# Substitutions in a nanobody against a Barwin-related endoglucanase

A surface made of aromatic side chains, glycines and scattered acidic groups poses a mixed chemical problem. The rings offer nonpolar area to cover, the glycines leave only backbone to rest against, and the carboxylates need water or a polar partner. The target here, a Barwin-related endoglucanase from Cordycipitaceae, presented such a site to a nanobody. All structures and outcomes below were computed, and none was measured in a laboratory.

Target sequence: MHFTVFAVFAAAVVHAGHATYFEPNGNAGACGWDISNDVWAVALPPQAWDNGAHCGKGIKIKSNGKTLDGYIADLCAEGCASDQVDLTRGFFQQFSPLSAGKIVVDWSY

Starting nanobody: QLQLVESGGGLVQAGGSMRLSCAASRNIDDFAMGWHRQAPGKQRELVAKIIFSFTEYADSVKGRFTISRDNTKNTVYLQMNSLKVEDTAVYYCAAVKFLSKETYWGQGTQVTVSS

A model of the two together, with the target as the first chain:
Amino acid sequence: MHFTVFAVFAAAVVHAGHATYFEPNGNAGACGWDISNDVWAVALPPQAWDNGAHCGKGIKIKSNGKTLDGYIADLCAEGCASDQVDLTRGFFQQFSPLSAGKIVVDWSY
Amino acid sequence: QLQLVESGGGLVQAGGSMRLSCAASRNIDDFAMGWHRQAPGKQRELVAKIIFSFTEYADSVKGRFTISRDNTKNTVYLQMNSLKVEDTAVYYCAAVKFLSKETYWGQGTQVTVSS
Repeated sequence: MHFTVFAVFAAAVVHAGHATYFEPNGNAGACGWDISNDVWAVALPPQAWDNGAHCGKGIKIKSNGKTLDGYIADLCAEGCASDQVDLTRGFFQQFSPLSAGKIVVDWSY
Repeated sequence: QLQLVESGGGLVQAGGSMRLSCAASRNIDDFAMGWHRQAPGKQRELVAKIIFSFTEYADSVKGRFTISRDNTKNTVYLQMNSLKVEDTAVYYCAAVKFLSKETYWGQGTQVTVSS
């Protein structure tokens, strides 16, 4: 008797938006631990925060054909649009000089 | 509510290696885990941190120390290679529960590096 295993793969939702940067300066983020400026950490907009369910989880940031993984450490409670993520200074610098201020990204969990 | 117990410290020659272990009293999936150290007369400083799969190291230990975790054993490790006299300190395991900002500390384990 043959049996068939049916595998269902959920597709990742890609968010088209923008990234800015912030300098946590070693202060604790909304996820509860201290964040240095040079780690690759991300603050989520309020619409994506989901009561902290994503804390410590990976997030992919893509800009200009470059895709890099960071981790969710904070909430951008004010000043972030619904499609905007806030990157630590060190993570933003992997994509763009700080002088750009705001860049176009795709991001996904 | 969370207890942390360090082990593995002791005396080691400069250039040697040592592995510290930190056993947690329960599941650590929801914690950012780390190692700190305090040398005599110095402030406690972060040595290494692990959050999910992401790691962070103090500049003074990069390339020599490795933090890892085994969630099935509720244990965090610090592998210390190429030890220097400057690494002599009491090493503390730390855990920060997600969202609560509450930090739990172990009692510490002495590491002494002799020349």

Residues are numbered sequentially along each chain, without an antibody numbering scheme. In the starting model, the target's Trp33 was surrounded by the binder's Ala32 from CDR1, Ile51 from CDR2, and Val96 and Phe98 from CDR3. Elsewhere, CDR2 met the target's Asp34, Val39 and the strand carrying Tyr71, while CDR3 reached its Cys31. Each round made one substitution in the best design so far, called the template.

1. L99Q, in CDR3, was predicted to bind worse than the starting template. Leu99 had rested against the target's Gly52 and shared a backbone hydrogen bond with its Cys31. Glutamine put a polar amide in place of a hydrocarbon branch, but the variant could not be placed reliably, so its contacts were unknown. Leucine stayed.

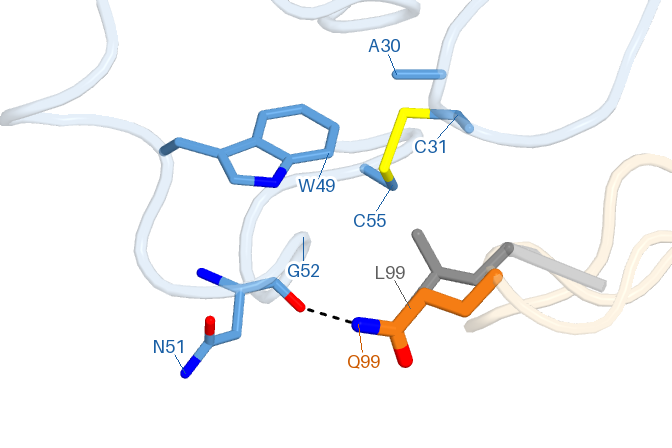
L99Q, with the old side chain in gray, the new one in orange, and target residues including Cys31, Trp49 and Gly52 in blue. These views use one predicted model apiece and draw its polar contacts as dashes; only those that persist from model to model count as bonds in the text.

2. F54Y, in CDR2, came out far behind in the prediction. Phe54 had lain across the target's Gly58, Asp69, Gly70 and Tyr71. An added hydroxyl may have been hard to accommodate there, although the model gave no trustworthy pose against which to check that idea. The template was unchanged.

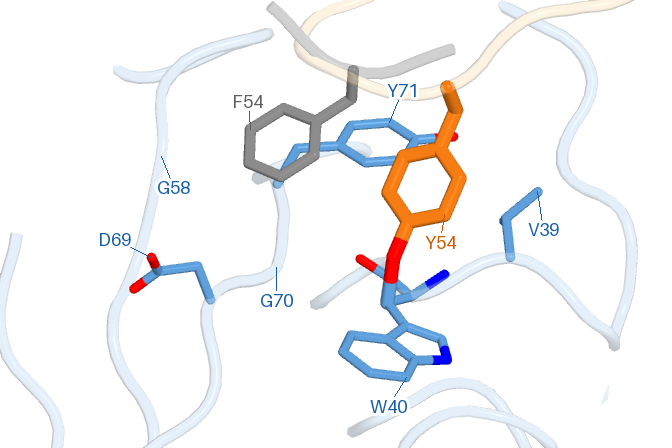
F54Y beside the target's Gly58, Asp69, Gly70 and Tyr71.

3. F98Y, in CDR3, was predicted to destabilize the complex and was set aside. Phe98 had contacted the target's Trp33, Cys55 and Gly56, a largely nonpolar patch. The binding geometry of the tyrosine variant was uncertain, leaving no structural explanation for the loss.

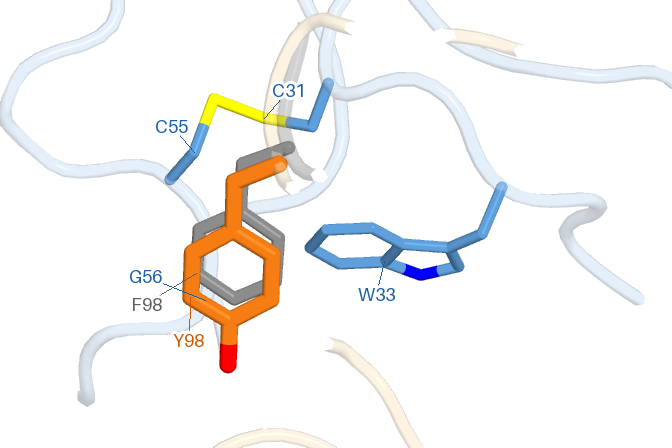
F98Y near the target's Cys31, Trp33, Cys55 and Gly56.

4. F98L came out about level with the template in the prediction. Leucine kept the contact with the target's Trp33 but lost Cys55 and Gly56, and the binder's Phe54 no longer reached the target's Asp69. Those contacts appeared dispensable in this setting, but with no gain, Phe98 was retained.

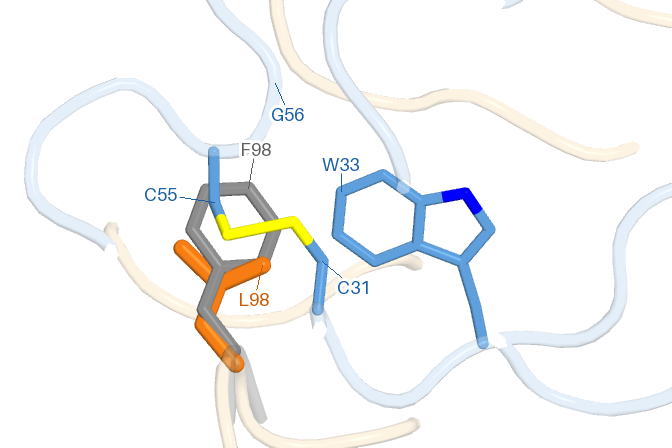
F98L with the target's Trp33, Cys55 and Gly56.

5. K101G, in CDR3, was predicted to bind far better. Lys101 had only grazed the target's Gly29 and Gly32, and glycine merely brushed Gly32, so direct contacts did not explain the gain. Removing a long, charged side chain may have eased the approach to the target, or glycine may have allowed a more favorable loop shape. This variant became the template.

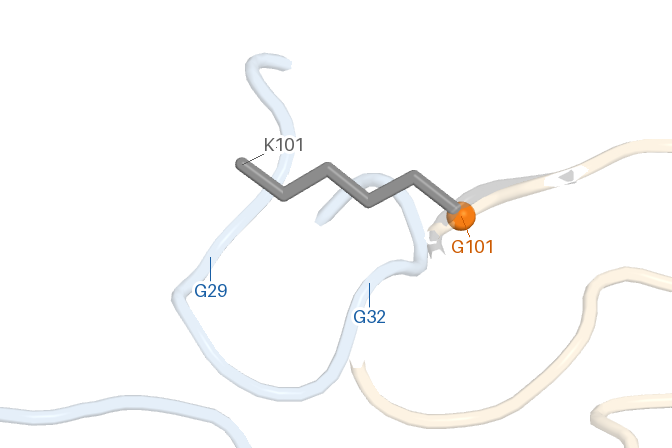
K101G beside the target's Gly29 and Gly32.

6. K49R, in CDR2, came out ahead in the prediction. Lys49 had formed a hydrogen bond to the backbone of the target's Asp34. Arginine preserved it, added a salt bridge to the same residue and leaned against the target's Trp33. Its broad guanidinium group can donate several hydrogen bonds, which probably helped it engage backbone and carboxylate together. Arg49 was carried forward with Gly101.

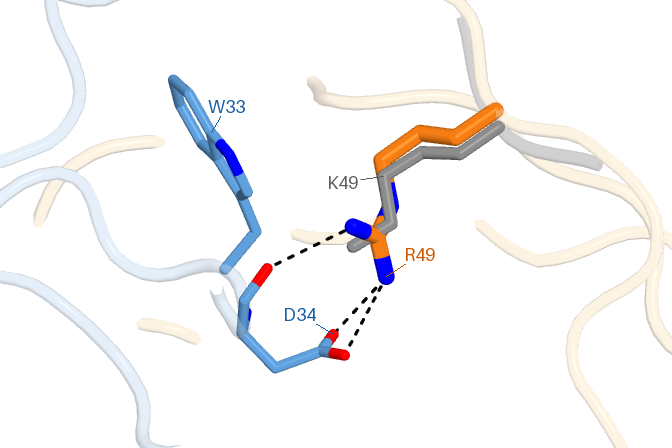
K49R next to the target's Trp33 and Asp34.

7. F98Y, made on this updated template, was predicted to bind far worse. Both rings contacted the target's Trp33 and Cys55, and the binder's Leu99 gained a contact with the target's Gly52. Nothing in these contacts accounted for so large a drop. Phenylalanine remained.

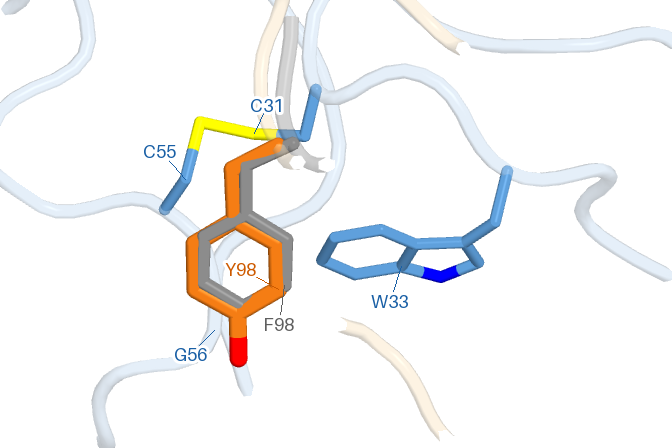
F98Y among the target's Cys31, Trp33, Cys55 and Gly56.

8. L99F was predicted to destabilize the complex greatly and was dropped. In this template, Leu99 lay against the target's Trp49 and held its backbone hydrogen bond to Cys31. Phenylalanine kept both and also reached the target's Asn51 and Gly52, while the binder's Val96 picked up the target's Gly32. More contact evidently did not mean a better fit, perhaps because the rigid ring suited the local shape less well than leucine.

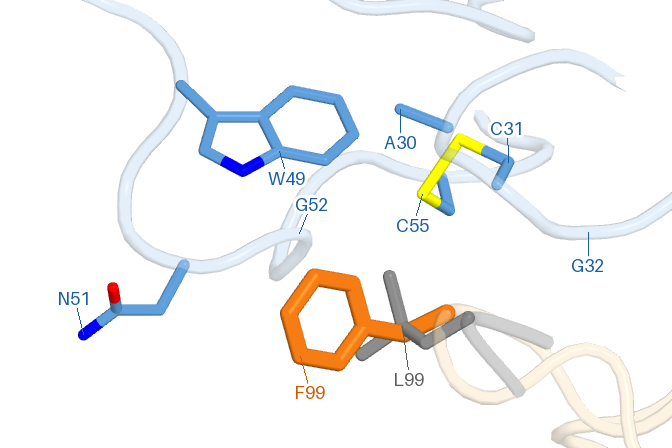
L99F with the target's Cys31, Trp49, Asn51 and Gly52.

9. F98I fell behind the template in the prediction. Isoleucine held on to the target's Trp33 but lost Cys55, which the binder's Leu99 now touched, and the binder's Ile51 lost the target's Gly56. Since leucine had been tolerated, branching close to the backbone may have been the difficulty, though the two were tested on different templates. Phe98 was kept.

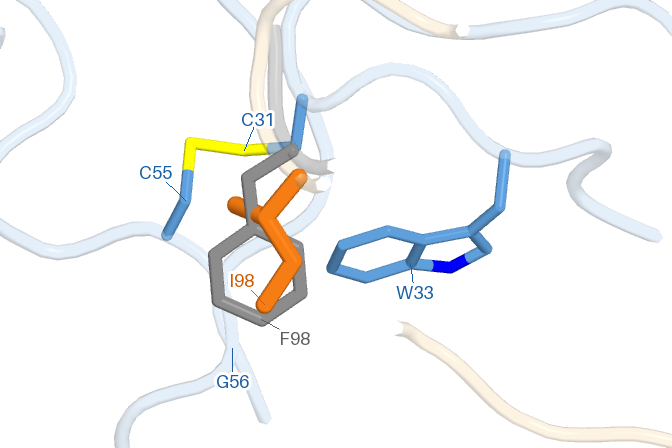
F98I beside the target's Trp33, Cys55 and Gly56.

10. With L99G, predicted binding was far worse. The backbone hydrogen bond to the target's Cys31 survived, but the packing against its Trp49 disappeared. The binder's Phe54 also traded the target's Gly58 for Asp69, and Phe98 gained the target's Gly56. Together with the glutamine and phenylalanine results, this suggested a need for a medium-sized nonpolar side chain, and Leu99 stayed.

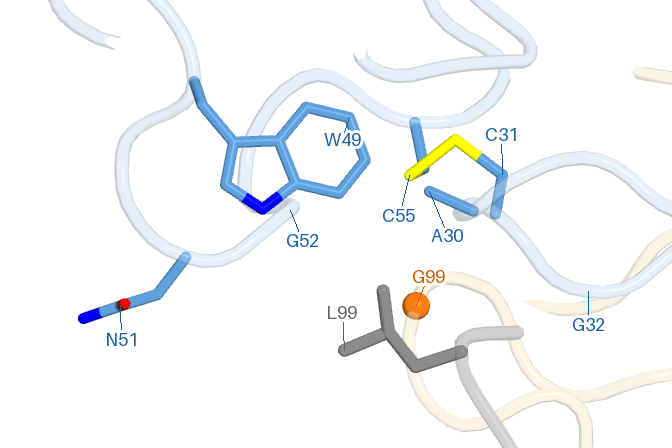
L99G near the target's Cys31, Trp49 and Gly52.

11. F52G, in CDR2, was predicted to stabilize the complex. Phe52 had covered the target's Gly56 and Lys57, whereas glycine scarcely reached Gly56. Meanwhile, the binder's Phe54 gained the target's Asp69, and Phe98 gained the target's Gly56. Removing the ring may have let its neighbors settle, although the same gains had accompanied L99G and could not alone explain the result. Gly52 joined the template.

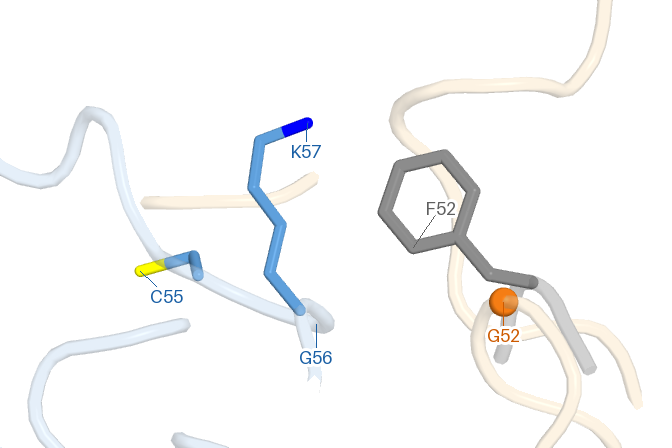
F52G alongside the target's Cys55, Gly56 and Lys57.

12. F54H left predicted binding about the same. Phenylalanine had spanned the target's Gly58, Asp69, Gly70 and Tyr71, while histidine contacted only Tyr71. The binder's Ile51 also lost the target's Gly56 and Tyr71. The contacts did not explain this tolerance, though a flat ring against Tyr71 may have supplied much of what mattered. The template kept Phe54.

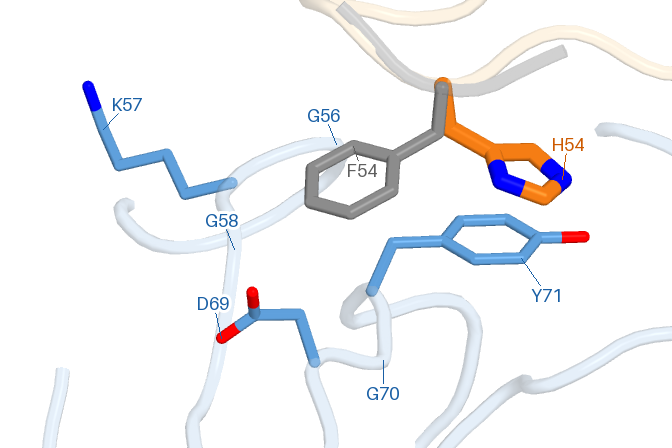
F54H with the target's Gly58, Asp69, Gly70 and Tyr71.

13. I51W, in CDR2, finished far behind in the prediction. Like isoleucine, tryptophan contacted the target's Trp33, Gly56 and Tyr71, and it added a hydrogen bond to the Gly56 backbone. However, the binder's Glu56 lost its hydrogen bond to the target's Tyr71, Phe98 lost the target's Gly56, and Phe54 exchanged the target's Asp69 for Lys57. The bulky indole probably displaced its neighbors, and Ile51 was retained.

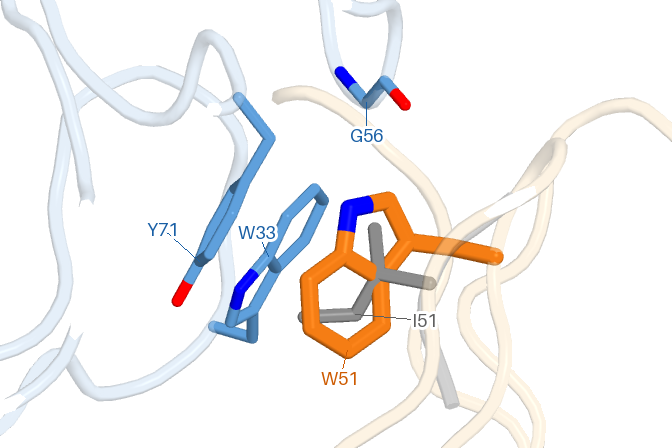
I51W amid the target's Trp33, Gly56 and Tyr71.

14. F54V was predicted to bind far worse and was discarded. Valine touched the target's Tyr71 but gave up Gly58, Asp69 and Gly70. Histidine had lost the same partners at little cost, so shape was a likelier cause: a short, branched side chain cannot offer the flat face of a ring.

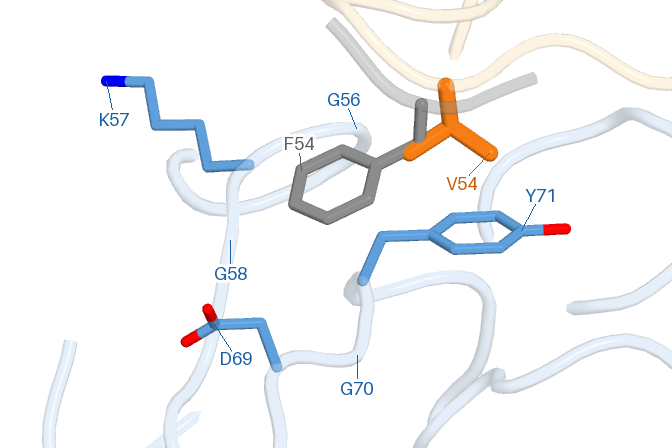
F54V near the target's Gly58, Asp69, Gly70 and Tyr71.

15. F98Y, now tested with Gly52 in the binder, made no clear difference to predicted binding. Tyrosine matched phenylalanine's contacts with the target's Trp33, Cys55 and Gly56, and was not adopted. The same substitution had been unfavorable on earlier templates, so its effect depended on the surrounding sequence. Removing Phe52 may have made room for the hydroxyl.

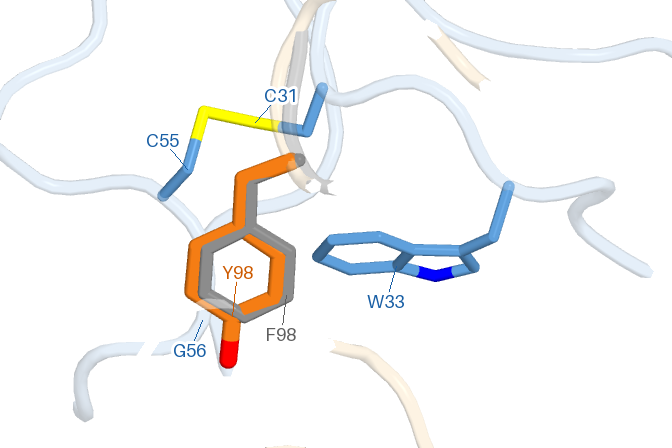
F98Y alongside the target's Trp33, Cys55 and Gly56.

16. R49Y strongly destabilized the complex in the prediction. Arginine had engaged the target's Asp34 through a salt bridge and a hydrogen bond to its backbone, whereas tyrosine hardly touched it. The binder's Ile51 also lost the target's Gly56. A neutral ring was apparently a poor replacement for a positive charge beside this acid, and Arg49 stayed.

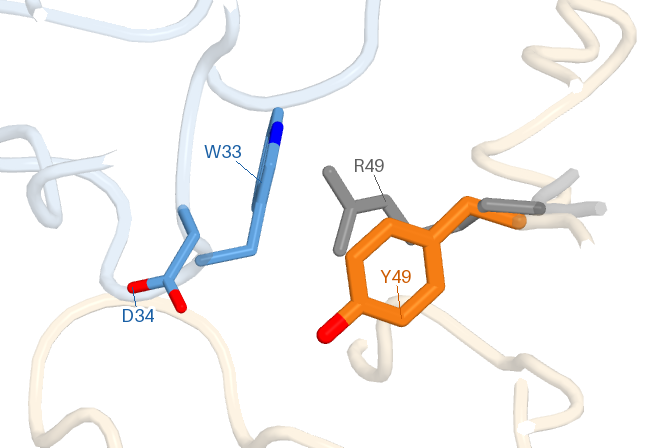
R49Y beside the target's Trp33 and Asp34.

17. G101S came out behind in the prediction. Serine, like glycine, only skimmed the target's Gly32, while the binder's Val96 and Leu99 gained contacts with the target's Gly32 and Cys55, respectively. These changes did not explain the loss. Because even a small, neutral side chain trailed glycine, backbone freedom or very limited space seemed more plausible than charge alone as the reason for the preference. Gly101 was kept.

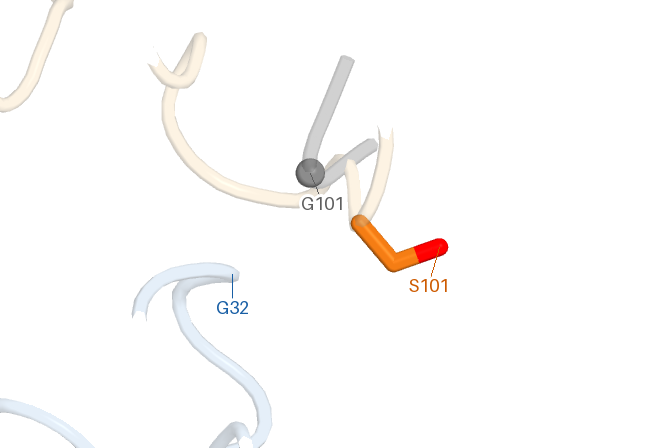
G101S next to the target's Gly32.

The best design overall carried K49R, F52G and K101G, and was predicted to bind far better than the starting nanobody. Its interface was modelled with confidence, although the binder's framework residue Asp59 lay near the like-charged Asp38 of the target.

Final nanobody: QLQLVESGGGLVQAGGSMRLSCAASRNIDDFAMGWHRQAPGKQRELVARIIGSFTEYADSVKGRFTISRDNTKNTVYLQMNSLKVEDTAVYYCAAVKFLSGETYWGQGTQVTVSS

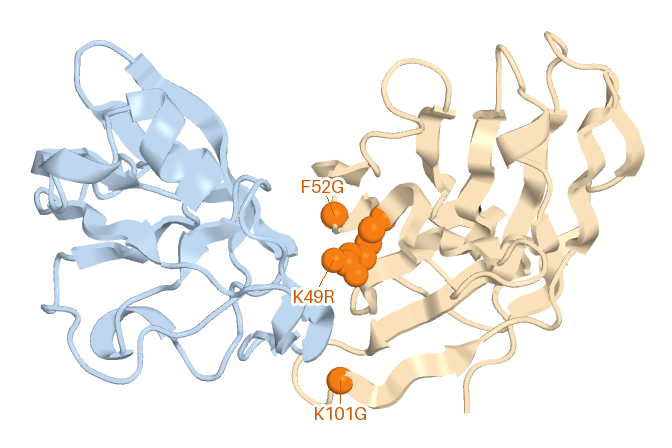
The whole final complex, with the target in pale blue, the binder in pale orange and the side chains that differ from the start as orange spheres.

Against this target, the predictions favored a nonpolar cluster around its Trp33, supplied by the binder's Ala32, Ile51, Val96 and Phe98. Position 51 suited isoleucine much better than tryptophan. At position 98, nothing tried surpassed phenylalanine: leucine was tolerated, isoleucine trailed and tyrosine depended on the template. Around this cluster, the models preferred arginine at 49 to pair with the target's Asp34, phenylalanine or histidine at 54 against its Tyr71, and leucine at 99 to meet its Trp49 while bonding to the Cys31 backbone. Glycine was favored at binder positions 52 and 101, despite making almost no contact.

The predictions argued against extra bulk at 51 or 99, glutamine or glycine at 99, tyrosine or valine at 54, and a neutral ring at 49. They favored side chains that fitted their surroundings over those that simply touched more of the target.